Designing a minibinder for a Pseudomonas reprolysin-like metallopeptidase

An exposed strand offers backbone hydrogen bonds, nearby hydrophobic side chains need covering, and charged residues flank both. A binder has to reconcile these chemistries at this site on the target, a reprolysin-like family M12B metallopeptidase from Pseudomonas.

Target sequence: MNKGKTSQTIDKIKDGNIEKNEVAQNDALTPARHRRSLANDGQPDRPKKPILLLVYIHDDLNDHDKGKLYDNYFSWLETELEDISGRAVTVIFNSQSTTPKMTNYNYKNENAAEALRGWENKVKELKSKADTTFPFNPNLDKFLLLTRNGMNSSVAGIASNRGQSAMATIDSYLTPAHEIGHMFGATHEDSDIVYNGWWHDTIMKYDVNSPVRGNYYHFSEKNRDNIRIYLSQFD

Starting minibinder, 85 residues: MRYLESDTPEEVKDGFREIMSFMPEELREELKEILRLIIAGSYKRMKPPMSSLNQKEKGYLKYLLILTAIDPEQFKPVLEEVIND

Backbone model:
């Protein structure tokens, strides 16, 4: 019970399909372009330990193409986190064939906190097995269960804040990245909206108006700072 | 490389081969010895030979080792193929 009081965030399912304009007009609004070099200004990059995003593709997604899952949900997140952190970020997919005891986890639960606790226990068991050989990094290795559905009719995702465990449905392109953001210290309170001819949600932005806004596949500047602060305590 | 796959034992095999392609022969032989110990169930914490790898490659090798060491029975045939390269 090493994380018995770790805070968690329950992310509710938003009404309306968020099949928003996915044309990459957001790329014309690269926030803080002149400021993101502050940490790297004139300095050689030091080798920092890599971030592993361990994505467990639930058995109910067996009919989904992994290339499309990567392109739609993770490729832009990988780039964003690399830009924020100055670290290598590696997305690794795992499925029924090699990790069936992770990908068969019954995540559906009217109590989302119990669902997360159960996933945390699966992660803990895996980490315990690895400890005898090649241990996971206790801070930089993140374990996401990627699911077809929310944990229940009200909950699209849930994560251990600044922790290692999260679950997210694929119903919205931002949801997996949103839950990963919680594990890196990003918050709803520090999210924002970006305008480039229309309003677009940054990754942590979820509210009742999200269905009429586009997606901006980046964190807000405040949340980028939150992630940097979180990561600054690690090698 | 777009993303790393460990969905099947064949993908794990291909991953080890790719990682070894970035290693001089001496480091490849050290890694093969670690794989032999994994198959035998006698592996204990050892530092894998990573000095020639970039940070993405180090992370990937680490996970391949974790995955195969946790369940060596599942991966034995593909690890034997890698060892015999």
């Amino acid at each position: 019970m090493n994380k018995g009081k770790t805070s968690q965030t329950i992310d509710k399912i938003k009404d309306g399909n968020i099949e928003k304009n996915e044309v990459a007009q957001n790329d014309a609004l690269t926030p803080a372009r002149h400021r993101r070099s502050l940490a790297n200004d004139g300095q050689p990059d030091r080798p920092k330990k890599p971030i592993l995003l361990l994505v467990y593709i639930h058995d109910d997604l067996n009919d989904h193409d992994k290339g499309k899952l990567y392109d739609n949900y993770f490729s832009w997140l990988e780039t964003e986190l690399e830009d924020i952190s100055g670290r290598a970020v590696t997305v690794i997919f795992n499925s029924q064939s090699t990790t069936p005891k992770m990908t068969n986890y019954n995540y559906k639960n009217e109590n989302a906190a119990e669902a997360l606790r159960g996933w945390e226990n699966k992660v803990k068991e895996l980490k315990s097995k690895a400890d005898t050989t090649f241990p996971f990094n206790p801070n930089l290795d993140k374990f996401l269960l990627l699911t077809r559905n929310g944990m229940n009719s009200s909950v699209a995702g849930i994560a251990s804040n600044r922790g290692q465990s999260a679950m997210a449905t694929i119903d919205s392109y931002l949801t997996p990245a949103h839950e990963i953001g919680h594990m890196f210290g990003a918050t709803h309170e520090d999210s924002d909206i970006v305008y480039n001819g229309w309003w677009h949600d940054t990754i942590m932005k979820y509210d009742v108006n999200s269905p009429v806004r586009g997606n901006y596949y980046h964190f807000s500047e405040k949340n980028r700072d939150n992630i940097r602060i979180y990561l600054s305590q690690f090698d | 490389m777009r993303y790393l796959e460990s969905d099947t034992p064949e993908e794990v095999k291909d991953g080890f081969r790719e990682i070894m392609s970035f290693m001089p022969e001496e480091l490849r032989e050290e890694l093969k010895e670690i794989l032999r110990l994994i198959i035998a169930g006698s592996y204990k914490r050892m530092k894998p030979p990573m000095s020639s790898l970039n940070q993405k490659e180090k992370g990937y090798l680490k996970y391949l080792l974790i995955l195969t060491a946790i369940d060596p029975e599942q991966f034995k045939p593909v690890l034997e193929e890698v060892i015999n390269d």

All structures and outcomes here are computed predictions, untested by experiment. Each design is made from and compared with the incumbent, the best design so far, and every substitution is in the binder.

Problem: Binder loop residue Y3 rests against target K66, G67, Y70 and F93, while Q55 in helix 3 grazes target P47 to P50 and A88. If the incumbent acquires Y3D and Q55I, which way does predicted binding move?

Solution: Sharply downward, most likely. The variant cannot be placed reliably on the target, so no contacts explain the loss, and neither substitution can be blamed alone.

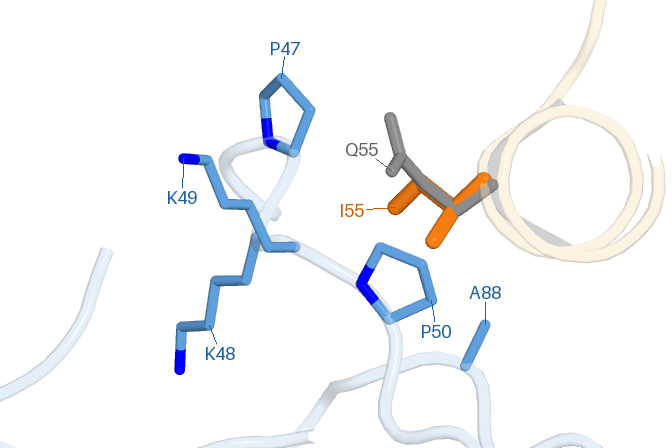
Q55I overlaid on the earlier pose, with the old side chain gray, the new one orange, and target P47, K48, K49, P50 and A88 blue. Each close-up shows one of several predicted models, with close polar atoms joined by dashes; the text goes by what most predictions agree on, which may be fewer bonds.

Problem: How does Y3G alone, removing the ring that lies against target Y70 and F93, change the interaction?

Solution: It is predicted to change little, and the incumbent stays. Glycine makes no lasting contact, which suggests that the ring is dispensable and that the previous loss involves the added aspartate, Q55I or both.

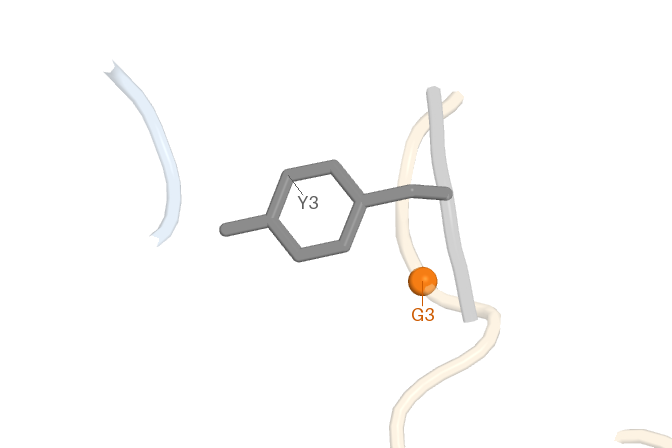
Y3G, with the old binder overlaid on the new pose and no target residue near enough to draw.

Problem: Binder loop residue D7 forms a salt bridge with target K66 and hydrogen bonds with N94, S95 and S97. Does D7S improve affinity?

Solution: Yes, predicted affinity improves, and D7S is kept. Serine hydrogen-bonds to target K66, S95 and the F93 backbone. Binder E5 and E11 now pair with target K66, and binder P9 meets target T98. The smaller, neutral residue may fit the strand better while freeing the lysine for other partners.

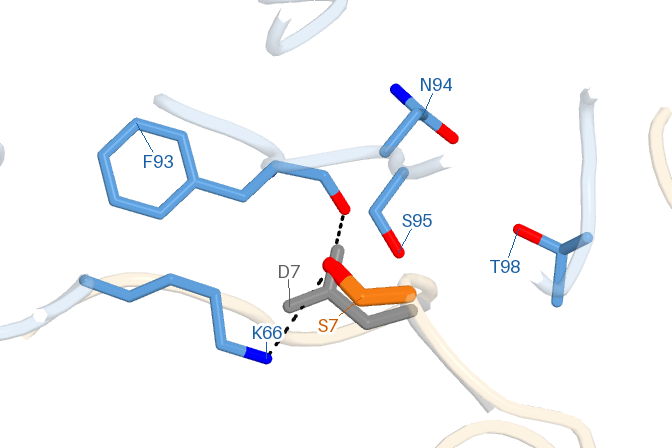
D7S beside target K66, F93, N94, S95 and T98.

Problem: Binder loop residue T8 leans on target S97. Does the T8S variant bind more tightly than the incumbent?

Solution: No, about as tightly in the prediction, so T8 stays. Serine only brushes target S97 and T98, and binder P9 loses its packing, so these contacts seem minor.

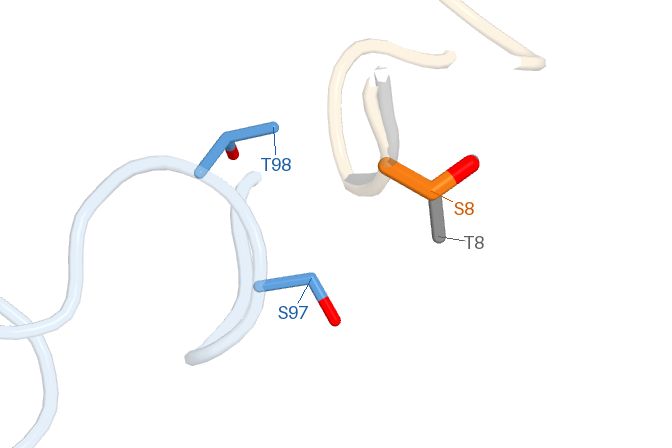
T8S beside target S97 and T98.

Problem: Binder S7 hydrogen-bonds to target K66, F93 and S95, and Q74 in helix 4 to the target T98 backbone. Do S7D and Q74E together weaken or strengthen binding?

Solution: They greatly weaken predicted binding and are dropped. D7 regains its salt bridge but loses the bond to target F93, E74 loses the bond to target T98, and binder Y43 leaves target T133 and F134. Undoing D7S probably costs something, while the share of Q74E is not isolated.

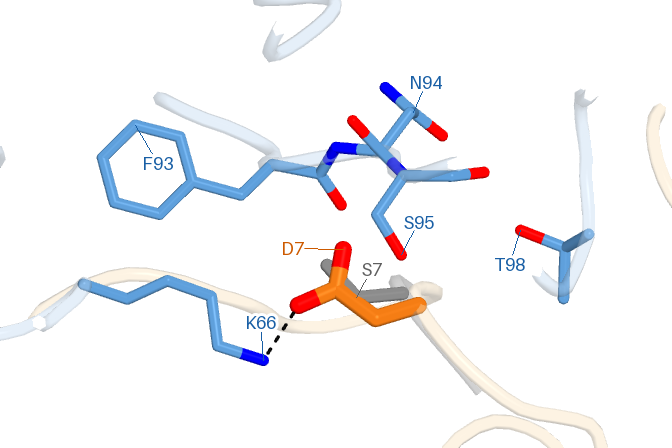
S7D among target K66, F93, N94, S95 and T98.

Problem: Binder loop residue S6 hydrogen-bonds to target F93, N94 and T98. If the incumbent acquires S6L, which way does binding move?

Solution: Upward, the prediction says, and S6L is carried forward. Leucine keeps the main-chain bonds to target F93 and T98 and trades the hydroxyl's bonds for packing against I92. Binder M46 also reaches target F134. The contacts alone do not establish the cause of the gain.

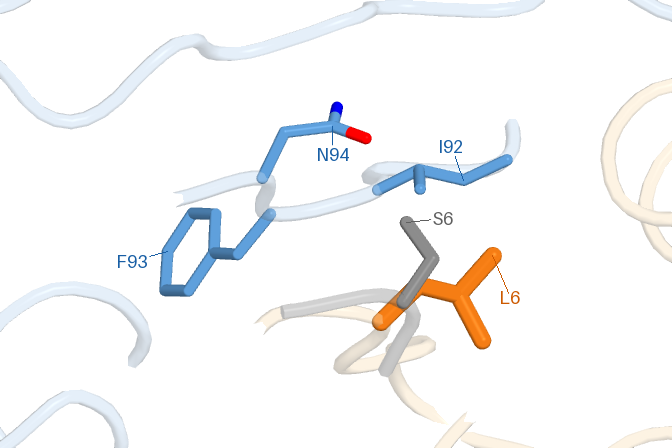
S6L beside target I92, F93 and N94.

Problem: Binder loop residue R2 lies against target Y70, bonds to it through the backbone and forms a salt bridge with D71. How does R2K change the interaction?

Solution: Modelled binding hardly changes, and R2 stays. Lysine retains only the packing on target Y70. The lost polar contacts may be worth little, or be offset as binder P48 and Y60 meet target F134 and I92, respectively.

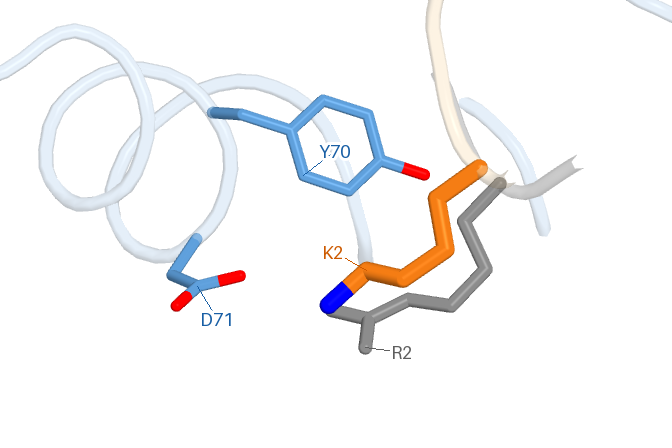
R2K beside target Y70 and D71.

Problem: Binder L6 touches target I92 and bonds to F93 and T98, while F75 in helix 4 rests on target T98. Do L6I and F75N improve affinity?

Solution: No, predicted affinity drops, and neither is kept. I6 makes backbone bonds with target F93 and S95 but leaves I92 and T98. N75 has no stable contact, and binder Q74 loses its bond too. A looser hold around target T98 may be responsible, through either substitution.

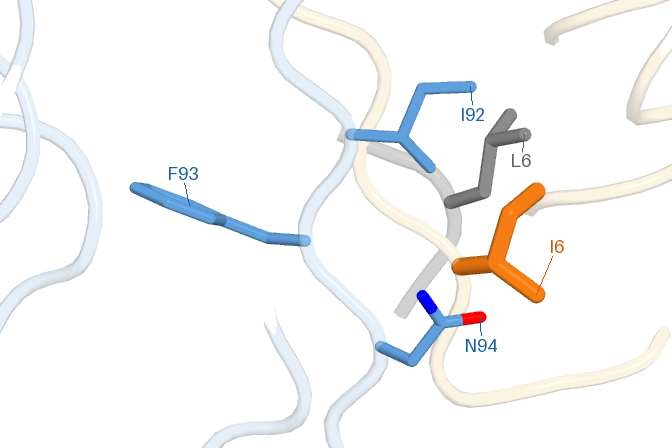
L6I beside target I92, F93 and N94.

Problem: Binder K62 in helix 3 lies against target L52 and forms a salt bridge with D141. Does the K62R variant bind more tightly?

Solution: No, it is expected to bind about as tightly, and K62 stays. Arginine makes the same contacts, plausibly because it too is long and positively charged.

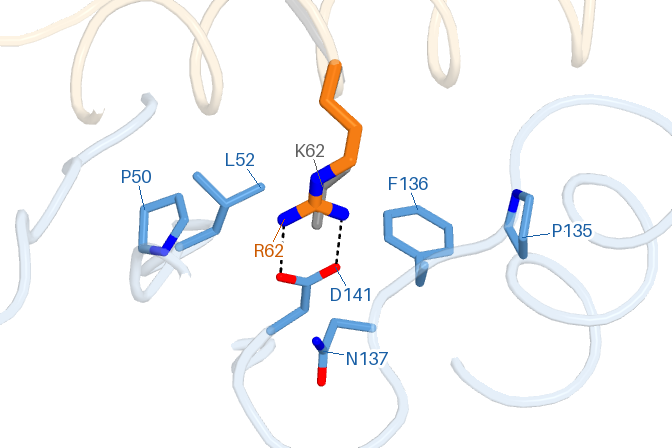
K62R among target P50, L52, P135, F136, N137 and D141.

Problem: Binder loop residue P48 skims target F134, and I66 in helix 3 nestles against target F134 and F136. Do P48G and I66K weaken or strengthen binding?

Solution: They weaken computed binding, and the incumbent stands. G48 has no lasting contact, K66 still lies against both rings, and binder K62 loses its partners. Burying a charge among aromatic rings is probably costly, though glycine may also loosen the loop.

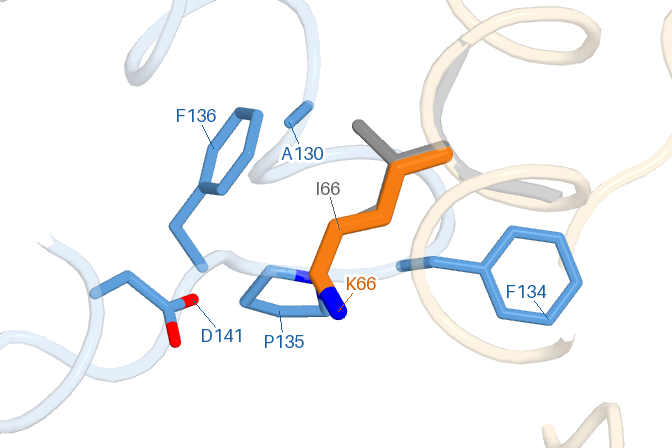
I66K among target A130, F134, P135, F136 and D141.

Problem: Binder P9 in helix 1 makes only glancing contact with target S97 and T98. If the incumbent acquires P9Y, where does predicted binding go?

Solution: Probably nowhere, so P9 remains. Tyrosine touches the same residues just as lightly, apparently finding no pocket for its ring.

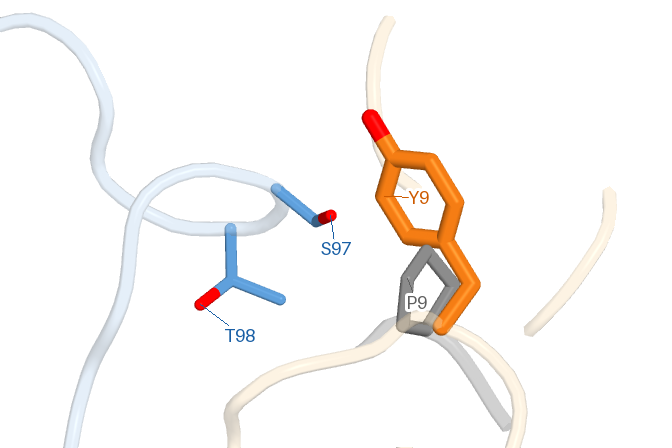
P9Y beside target S97 and T98.

Problem: The side chain of binder L6 sits against target I92. How does L6A change the interaction?

Solution: It likely leaves predicted binding unchanged, and L6 stays. Alanine loses that packing but keeps the backbone bonds to target F93 and T98, while binder E5 regains its salt bridge and S7 its bond to target F93. Leucine's bulk thus appears unnecessary, perhaps because neighbours compensate.

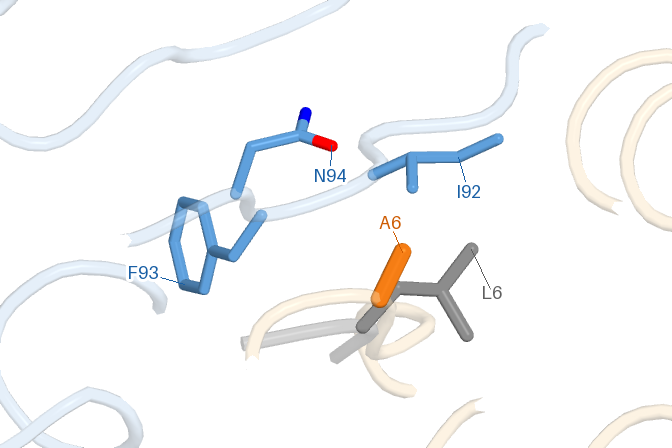
L6A beside target I92, F93 and N94.

Problem: In the same binder loop, E5 rests against target K66, and L6 against target I92. Do E5D and L6T improve affinity?

Solution: Yes, computed affinity improves, and both join the incumbent. D5 still touches target K66. T6 keeps the main-chain bonds and adds side-chain hydrogen bonds to target N94 and the F93 backbone, and binder S7 bonds to target K66 again. Threonine may help by combining a hydroxyl with a preference for extended backbones, but neither substitution can take the credit alone.

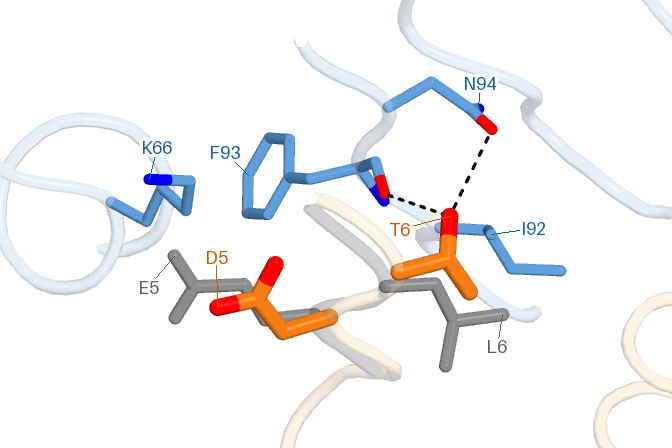
L6T and E5D beside target K66, I92, F93 and N94.

Problem: Binder Y60 in helix 3 covers target T90 and I92. Does the Y60T variant bind more tightly?

Solution: No, about as tightly as modelled, and Y60 stays. Threonine scarcely reaches target T90. The ring may be expendable because binder L4 and Y63 also cover target I92.

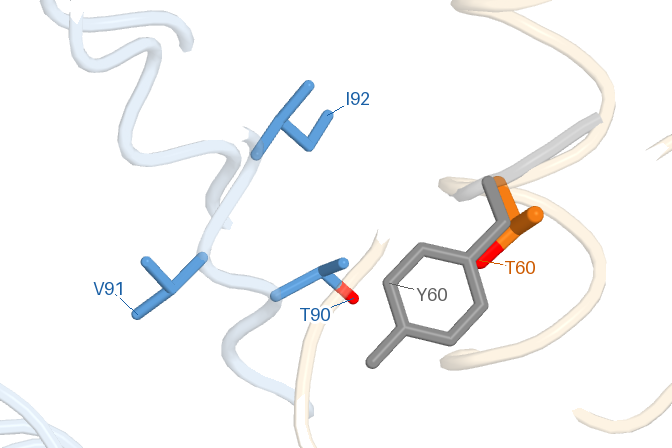
Y60T beside target T90, V91 and I92.

Problem: Binder K62 touches target L52 and pairs with D141. Does the shorter, uncharged side chain of K62N weaken or strengthen binding?

Solution: Neither; predicted binding is steady, and K62 stays. Asparagine makes no persistent contact, so the salt bridge may barely repay the cost of taking its charges out of water.

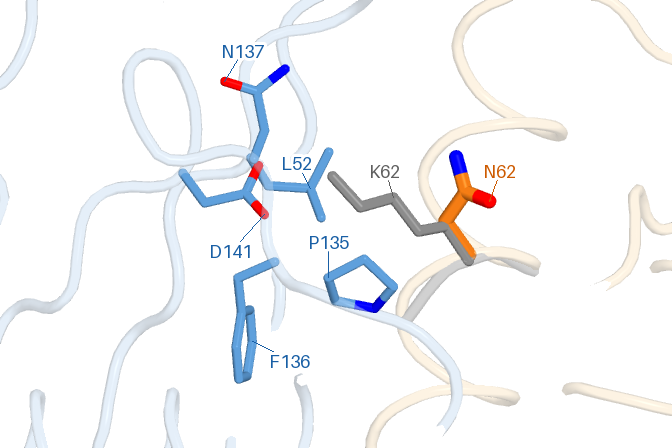
K62N near target L52, P135, F136, N137 and D141.

The best design overall differs from the start by E5D, S6T and D7S. It is predicted to bind far better, with a confidently modelled interface.

Final sequence: MRYLDTSTPEEVKDGFREIMSFMPEELREELKEILRLIIAGSYKRMKPPMSSLNQKEKGYLKYLLILTAIDPEQFKPVLEEVIND

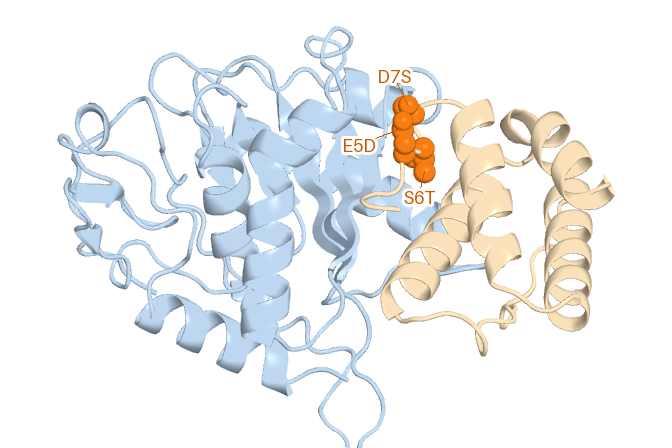
The final complex, with the target pale blue, the binder pale orange and the side chains that differ from the start as orange spheres.

The predictions favor a binder loop that pairs its backbone with target V91 and F93 through binder positions 4 and 6. Serine is preferred to aspartate at binder position 7. Position 6 accepts leucine or alanine and does best as threonine accompanied by D5. In the modelled complex, binder helix 3 supplies hydrophobic cover: Y63 lies on target L54, I92 and F136, and binder L65, I66 and A69 surround target F134. Binder K56 pairs with target E78 and E82. Of these helix residues only I66 is varied, so their importance is largely inferred from structure.

Binder positions 2, 3, 8, 9, 60 and 62 tolerate the single substitutions tried, without predicted gain. The predictions disfavor Y3D with Q55I, lysine against the target's aromatic patch together with P48G, and the paired changes that pull binder Q74 or F75 away from target T98.